Side-Chain Edits to a Minibinder Against YjaB

The starting design was a helical minibinder of 88 residues, modelled against one face of the putative bacterial N-acetyltransferase YjaB.

Target sequence: MPSARADIVIRPARVEELANLSALCLRSKALWGYDDSFIEACRAELTLTAADLAATHVRVAVADGVPVGFVQIAGKSMEKLFVEPSRIGNGVGRALFDAALALARAAGMTELVIEADPYAVDFYERMGARHAGNVPSGSIPGRFLPRLVVSVGRGS

Starting binder sequence: SKEEKLEEYLKRLDRALKRIFKKQGDNENDEENRKELLKMARKQLEDVRDGRYEGLRKQAKEMRKLFGSKKAFEEFAAVLAEIVYEIE

Predicted structure:
Amino acid sequence: MPSARADIVIRPARVEELANLSALCLRSKALWGYDDSFIEACRAELTLTAADLAATHVRVAVADGVPVGFVQIAGKSMEKLFVEPSRIGNGVGRALFDAALALARAAGMTELVIEADPYAVDFYERMGARHAGNVPSGSIPGRFLPRLVVSVGRGS
Amino acid sequence: SKEEKLEEYLKRLDRALKRIFKKQGDNENDEENRKELLKMARKQLEDVRDGRYEGLRKQAKEMRKLFGSKKAFEEFAAVLAEIVYEIE
């Protein structure tokens, strides 16, 4: 089996990867214990389209030739960061997060906003994000999500 | 040159639009819509080239309005996304 820790390459997403990346989001949510009705309520939000690739930054993490995660930045927001469940804990999330900061820095941003799944807050806080309020869920009426911000930094 | 490459991309998008509009059926506004879409695509590619992604999602929503169906729009968006990949 390829080693997920050996080398992680970050590159732009390809159109032919849209279905697989969308399925990765759904698998990740299911792993966290969300049931099928919750997942169906989020399906539209979790589906990547060709328009997303043309209008946002989508970067894929590749380990041993296999896509194992991705990150999406739209405007000033990190809208998605997902890691293949079998690869969690192997540095893929950090590599994607660092790539997102580099993109934001190159674009002249000073910070990124994250509307975080509660299960991911600990990860983002370890990466340097801080809690900055709550926002309504776009998919689940009555639900609020943590709003986090992270400084893009100057030169690191 | 950067301008020569941009014109090549726009010709590629123009060919795709002619193909897509033929498939969805002729409409009296197809020529106007094609010209407007190419103008919008030029701006999008210039912004992508320069790392300016602010507002591109709103522009994509405006582009969508110029197609007869979601399927036709996604077909165009796929060609655009391939070009964005080549720029990035």
């Amino acid at each position: 089996m390829p080693s997920a820790r050996a080398d992680i390459v970050i590159r732009p997403a390809r159109v032919e990867e849209l279905a697989n990346l969308s399925a990765l989001c759904l698998r990740s949510k299911a792993l966290w214990g969300y049931d099928d009705s919750f997942i169906e309520a989020c399906r539209a939000e979790l589906t990547l389209t060709a328009a997303d690739l043309a209008a946002t930054h989508v970067r894929v993490a590749v380990a041993d030739g296999v896509p194992v995660g991705f990150v999406q930045i739209a405007g000033k927001s990190m809208e998605k960061l997902f890691v293949e469940p079998s690869r969690i804990g192997n540095g893929v999330g950090r590599a994607l997060f660092d790539a997102a900061l580099a993109l934001a820095r190159a674009a002249g941003m000073t910070e990124l906003v994250i509307e975080a799944d509660p299960y991911a807050v600990d990860f983002y806080e370890r990466m340097g994000a801080r809690h900055a309020g709550n926002v309504p869920s776009g998919s689940i009426p009555g639900r609020f999500l943590p709003r986090l911000v992270v400084s893009v930094g100057r030169g690191s | 040159s950067k301008e020569e490459k941009l014109e090549e991309y726009l010709k590629r998008l123009d060919r795709a639009l002619k193909r897509i509009f033929k498939k969805q059926g002729d409409n009296e506004n197809d020529e106007e819509n094609r010209k407007e879409l190419l103008k919008m695509a030029r701006k999008q590619l210039e912004d992508v080239r320069d790392g300016r992604y602010e507002g591109l999602r709103k522009q994509a929503k405006e582009m969508r309005k110029l197609f007869g169906s979601k399927k036709a729009f996604e077909e165009f968006a796929a060609v655009l996304a391939e070009i964005v990949y080549e720029i990035e």

The binder's third and fourth helices lay around the target's Ala50 to Ala55, a helical stretch rich in alanine. The fourth helix continued toward target Pro12 to Arg14, while binder Arg57 and Glu88 formed salt bridges. All structures and effects on binding described here were computed predictions, and none was measured. Each round edited the current lead, the best design up to that point.

Round 1. Binder arginine 57 was changed to asparagine, glutamate 82 to isoleucine and tyrosine 85 to phenylalanine. Arg57 had formed salt bridges with target Asp52 and Glu79, Glu82 had grazed Val15, and Tyr85 had covered Pro12 to Arg14, hydrogen-bonding to the latter. Binding was predicted to worsen greatly, and no reliable pose emerged. Losing the charge or the hydroxyl may have contributed.

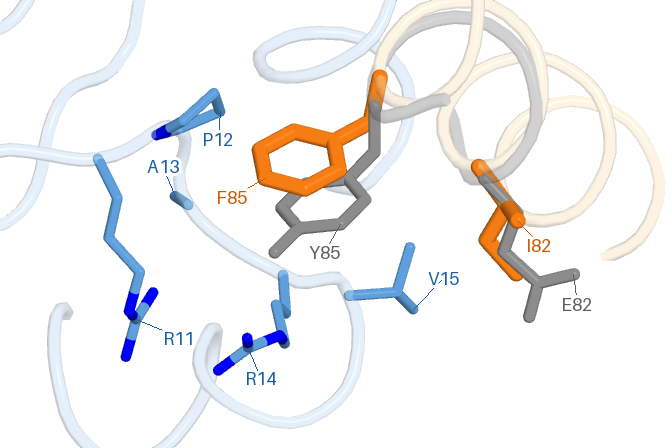
Tyrosine 85 to phenylalanine and glutamate 82 to isoleucine, overlaid on the lead's pose near target Arg11 to Val15, with old side chains gray, new ones orange and target residues blue. Throughout, dashed lines are the polar contacts of just the one model drawn; the text goes by what most predictions agree on, which may be fewer bonds.

Round 2. Binder phenylalanine 73, which rested on target Ala51, became leucine. With leucine in place, predicted engagement was far poorer than the lead's, and the binder could not be placed confidently. The larger ring may have supported the binder's own packing as well as covering Ala51.

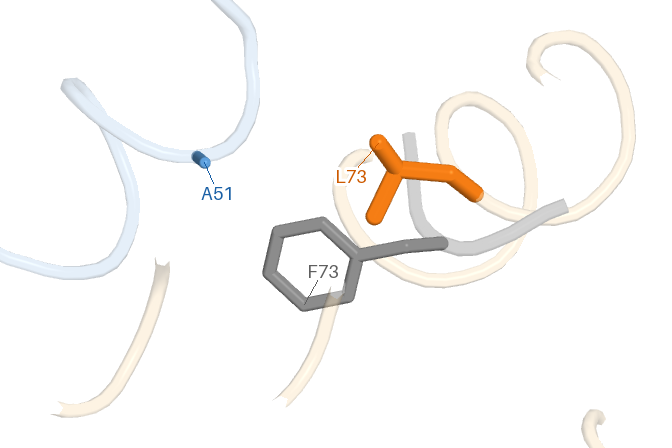
Phenylalanine 73 to leucine, beside target Ala51.

Round 3. The binder edits were glutamine 44 to valine, alanine 81 to proline and glutamate 88 to aspartate. Gln44 had hydrogen-bonded to the target's Ala54 backbone, Ala81 had touched Leu53 and Ala54, and Glu88 had paired with Arg59. The edits rendered the modelled binder much less sticky, with no dependable pose. Proline inside a helix was a plausible, though unisolated, cause.

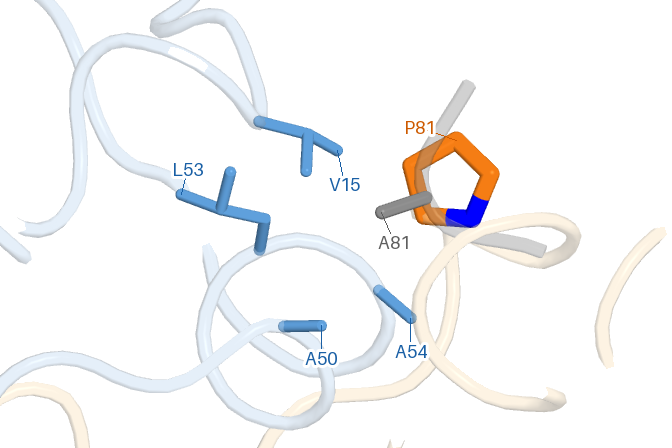
Alanine 81 to proline, overlaid on the lead's pose near target Ala50, Leu53 and Ala54.

Round 4. Binder arginine 57, the partner of target Asp52 and Glu79, became tyrosine, while leucine 80 became phenylalanine and valine 84 isoleucine, both at contacts with Ala54. The set was computed to be strongly affinity-reducing and left the pose uncertain. It removed a charge and may also have crowded Ala54.

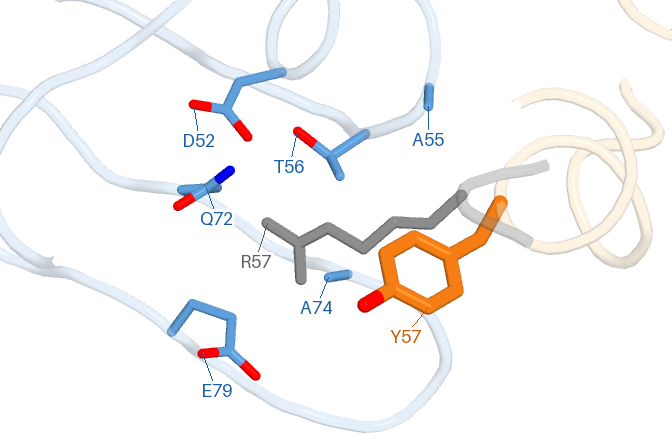
Arginine 57 to tyrosine, near target Asp52, Thr56 and Glu79.

Round 5. Binder aspartate 26 was changed to asparagine, tyrosine 53 to phenylalanine and leucine 66 to phenylalanine. Only Tyr53 had made steady contact, with target Ala55, Thr56 and His57. Predicted binding improved, and the variant became the current lead. Phe53 now met His57, Ala107 and Met109, a largely nonpolar patch that may suit a ring without a hydroxyl. The other edited residues stayed clear of the target but could have acted indirectly.

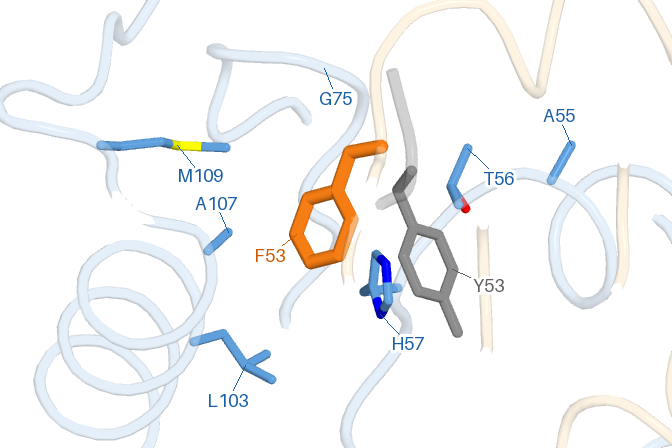
Tyrosine 53 to phenylalanine, near target His57, Ala107 and Met109.

Round 6. Binder alanine 77 became glycine, leucine 80 glutamine and tyrosine 85 tryptophan. They had contacted, respectively, target Ala50 and Ala51, Ala54, and Pro12 to Arg14. With these edits, the target was predicted to be engaged far less well, and no pose was convincing. Glycine may have loosened the helix, and glutamine would be a poorer partner for alanine.

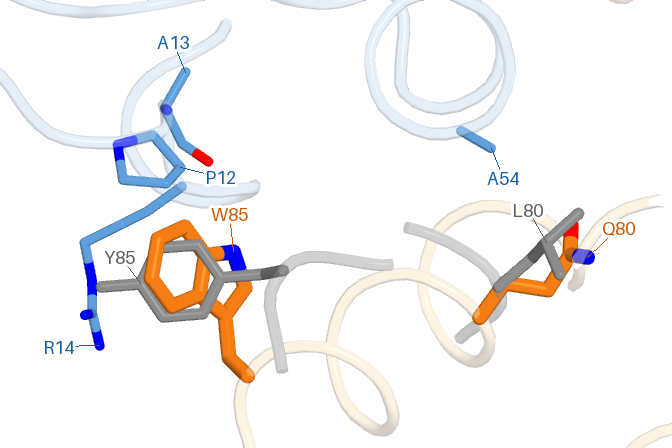
Tyrosine 85 to tryptophan and leucine 80 to glutamine, overlaid on the lead's pose near target Pro12 to Arg14 and Ala54.

Round 7. Binder leucine 80, lying against target Ala54, was changed to tyrosine. This made the binder far less sticky in the prediction. Tyr80 still touched Ala54, but binder Gln44 lost its hydrogen bond to that residue's backbone, suggesting that the ring crowded the site.

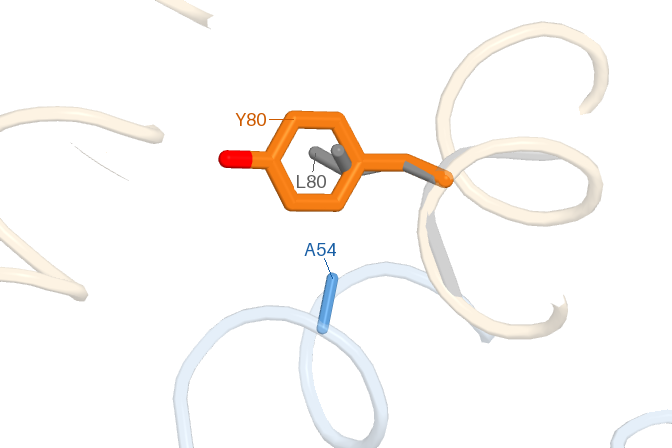
Leucine 80 to tyrosine, beside target Ala54.

Round 8. The binder edits were glutamine 44 to methionine, arginine 57 to asparagine and tyrosine 85 to arginine. The old residues had held the target's Ala54 backbone, Asp52 and Glu79, and Pro12 to Arg14, respectively. The predicted effect was sharply affinity-reducing, without a trustworthy pose. Several polar anchors changed together, so none could be singled out.

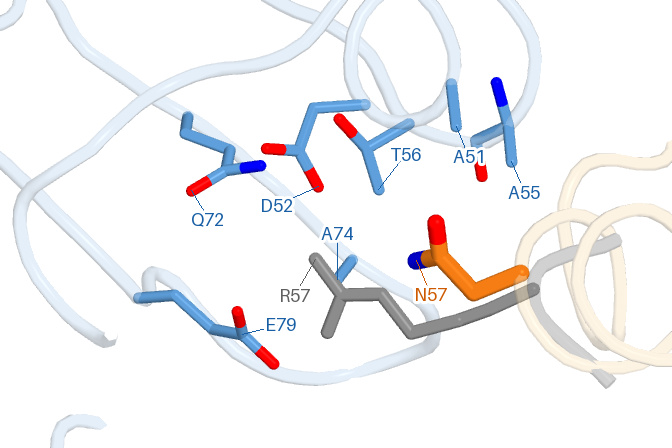
Arginine 57 to asparagine, overlaid on the lead's pose near target Asp52 and Glu79.

Round 9. Binder glutamine 44 became glutamate, glutamate 74 methionine and alanine 78 lysine. Gln44 and Glu74 had hydrogen-bonded to the target backbone at Ala54 and Ala50, while Ala78 had only brushed Val15 and Ala50. Modelled binding worsened greatly, and the binder found no clear placement. Charged glutamate, unlike glutamine, cannot donate a hydrogen bond, which may have mattered.

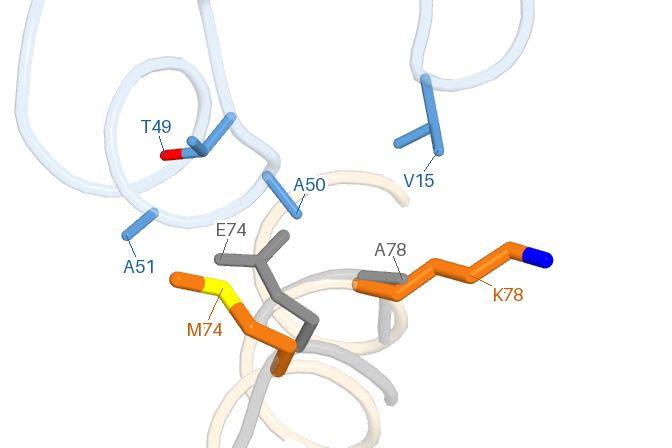
Glutamate 74 to methionine and alanine 78 to lysine, near target Val15, Ala50 and Ala51.

Round 10. Binder alanine 60 was changed to lysine, glutamate 74 to aspartate and glutamate 88 to valine. Ala60 had skimmed target Ala55, Glu74 had bonded to the Ala50 backbone, and Glu88 had contacted Pro12, His57 and Arg59. Computed engagement fell far below the lead's. The binder adopted another pose, with Lys60 at target Trp32 and Tyr119, Asp74 grazing Gly33, and Val88 among Pro118, Asn134 and Phe144 to Pro146. Weakened polar contacts may have released it from the original site.

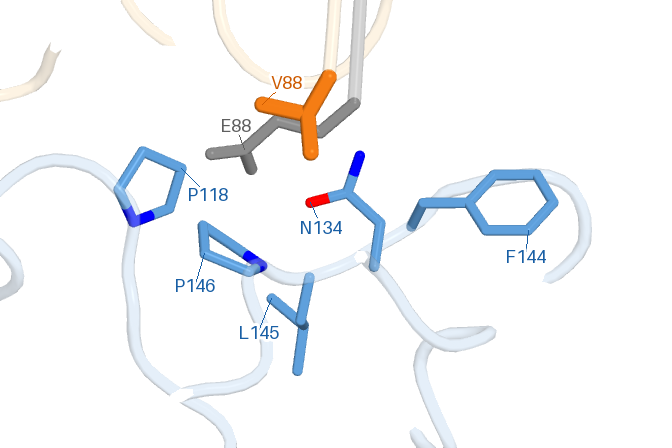
Glutamate 88 to valine, with the earlier binder overlaid on the variant's pose near target Pro118, Asn134 and Phe144 to Pro146.

Round 11. Binder glutamine 44 became tyrosine, alanine 78 lysine and glutamate 88 glutamine. Gln44 had bonded to the target's Ala54 backbone, Ala78 had lightly touched Val15 and Ala50, and Glu88 had met Pro12, His57 and Arg59. The edits rendered the modelled binder stickier and were carried forward. Tyr44 bonded to the backbone of both Ala54 and Ala55, Lys78 lay against Val15 and Ala50, and Gln88 hydrogen-bonded to Arg59. Binder Phe53 regained Ala55 and Thr56, while Phe73 left Ala51. The longer reach at 44 and 78 probably helped, though no edit was isolated.

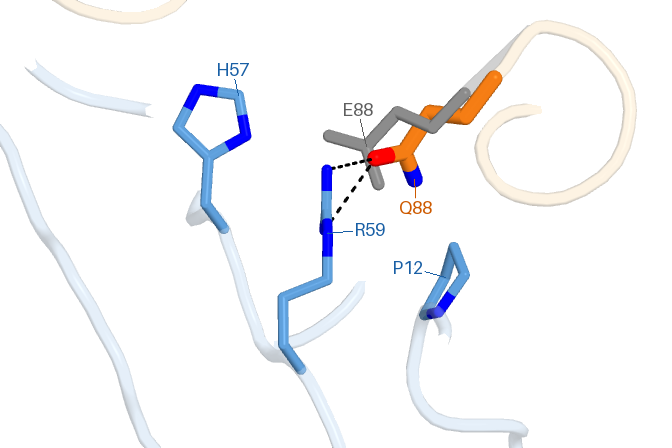
Glutamate 88 to glutamine, near target Pro12, His57 and Arg59.

Round 12. Binder glutamate 74, which touched target Ala50 and hydrogen-bonded to its backbone, became isoleucine. The edit was predicted to be strongly affinity-reducing, and the pose became unreliable. Since methionine and aspartate had also appeared in poor variants, this position may need both length and polarity.

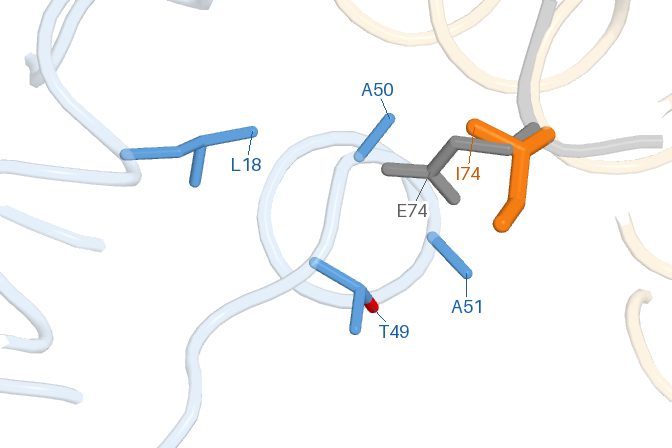
Glutamate 74 to isoleucine, near target Leu18 and Thr49 to Ala51.

Round 13. Binder phenylalanine 53, lying across target Ala55, Thr56 and His57, was returned to tyrosine. Binding was predicted to worsen. The contacts were unchanged and did not explain the result, but this single edit supported a role for phenylalanine in round 5, perhaps because a hydroxyl is costly to bury here.

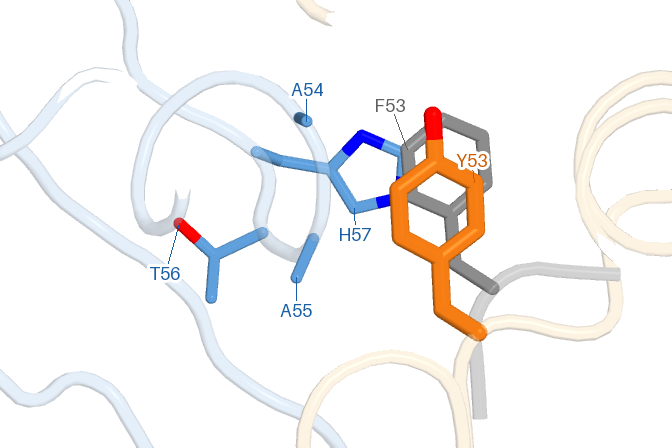
Phenylalanine 53 to tyrosine, beside target Ala54 to His57.

Round 14. Binder glutamate 36 became lysine, phenylalanine 53 arginine and tyrosine 85 glutamine. Glu36 had no steady contact, while the rings had covered target Ala55 to His57 and Pro12 to Arg14. The target was engaged far less well in the prediction. Lys36 stayed clear, Arg53 hydrogen-bonded to His57 and the Thr56 backbone, Gln85 only grazed Pro12 and Ala13, and binder Gln88 lost its bond to Arg59. The new hydrogen bonds apparently could not replace aromatic packing.

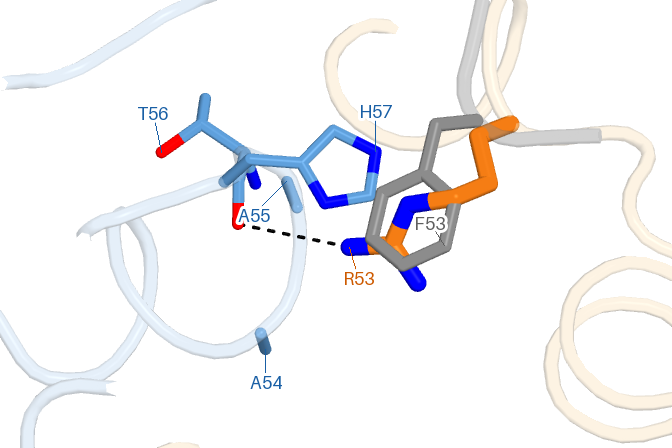
Phenylalanine 53 to arginine, beside target Ala54 to His57.

Round 15. The binder edits were aspartate 50 to glutamate, arginine 57 to valine and glutamate 74 to aspartate. Asp50 had no lasting target contact, Arg57 had met Asp52, Glu79 and Thr56, and Glu74 had held Ala50. The modelled binder became much less sticky and lacked a credible pose. Losing the salt bridges or shortening residue 74 could account for this.

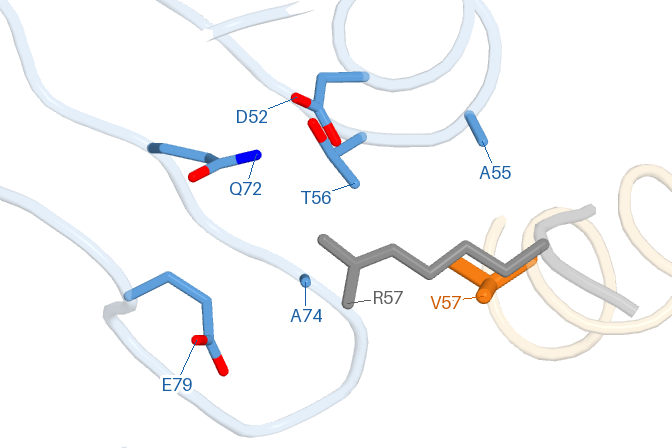
Arginine 57 to valine, near target Asp52, Thr56 and Glu79.

Round 16. Binder lysine 78, resting on target Val15 and Ala50, was changed to tryptophan. The computed effect was heavily affinity-reducing. Trp78 met Val15 and Leu18 but not Ala50, while binder Phe53 lost Ala55 and Ala81 lost Leu53. The bulky ring may have levered the binder off the target helix.

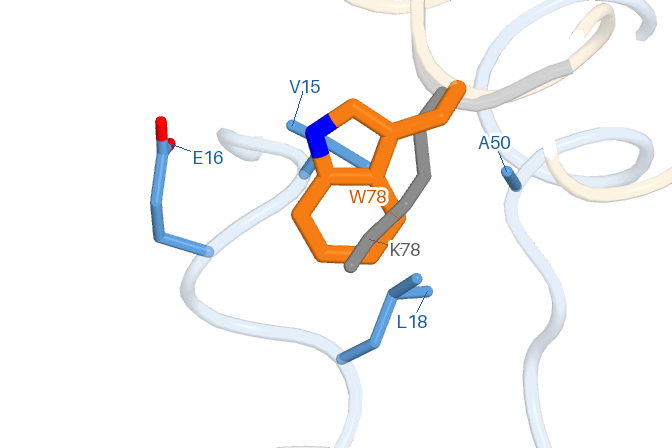
Lysine 78 to tryptophan, near target Val15, Leu18 and Ala50.

Round 17. Binder alanine 60, which had no steady target contact, became methionine. Predicted binding improved, and this variant became the current lead. Met60 reached target Ala51, binder Phe73 returned to that residue, and Ala81 gained Ala50. The flexible nonpolar chain probably filled a gap, outweighing the loss of binder Glu74's backbone hydrogen bond.

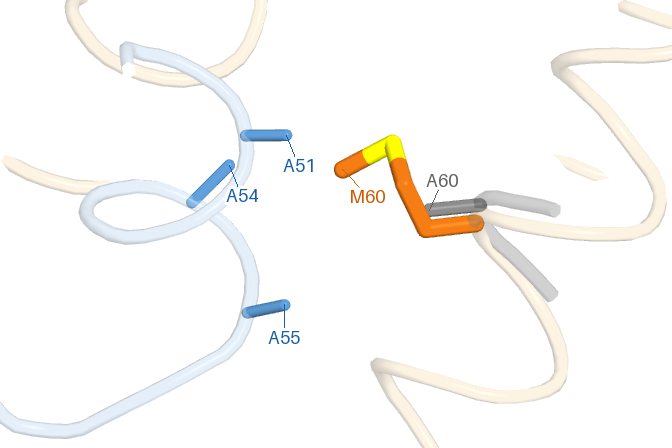
Alanine 60 to methionine, near target Ala51, Ala54 and Ala55.

Round 18. Binder glutamine 88, which touched target Pro12 and hydrogen-bonded to Arg59, became tryptophan. With it in place, predicted engagement was far poorer. Trp88 lay against Pro12, His57 and Arg59 without the hydrogen bond, and binder Phe53 shifted from Ala55 and Thr56 toward Ile73, Ala107 and Met109. The ring seemed to have disturbed the wider fit.

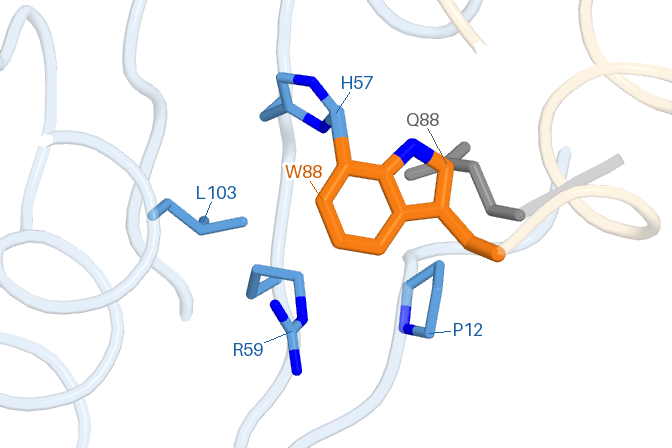
Glutamine 88 to tryptophan, near target Pro12, His57 and Arg59.

The best design overall came from round 17 and carried Asn26, Tyr44, Phe53, Met60, Phe66, Lys78 and Gln88. It was predicted to bind far better than the starting design, with a confidently modelled interface.

Final binder sequence: SKEEKLEEYLKRLDRALKRIFKKQGNNENDEENRKELLKMARKYLEDVRDGRFEGLRKQMKEMRKFFGSKKAFEEFAKVLAEIVYEIQ

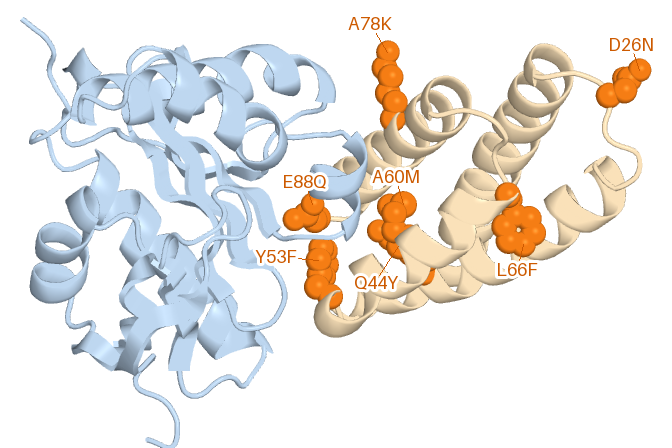
The final complex, with the target pale blue, the binder pale orange and side chains differing from the start as orange spheres.

The predictions favored a close, nonpolar fit around target Ala50 to Ala55, supplied by binder Leu56, Met60, Phe73, Ala77, Leu80, Ala81 and Val84, with the long chain of Lys78 reaching Val15. Flat rings suited the flanks, with Phe53 over target Ala55 to His57 and Tyr85 over Pro12 to Arg14. The favored polar anchors were binder Tyr44 at the Ala54 and Ala55 backbone, positively charged Arg57 at Asp52 and Glu79, and Gln88 at Arg59, although the evidence for positions 44, 57 and 85 came only from combined edits. The predictions argued against bulky rings at binder positions 78, 80 and 88, a hydroxyl at 53, leucine at 73 and isoleucine at 74, and, less directly, against proline or glycine within the fourth helix.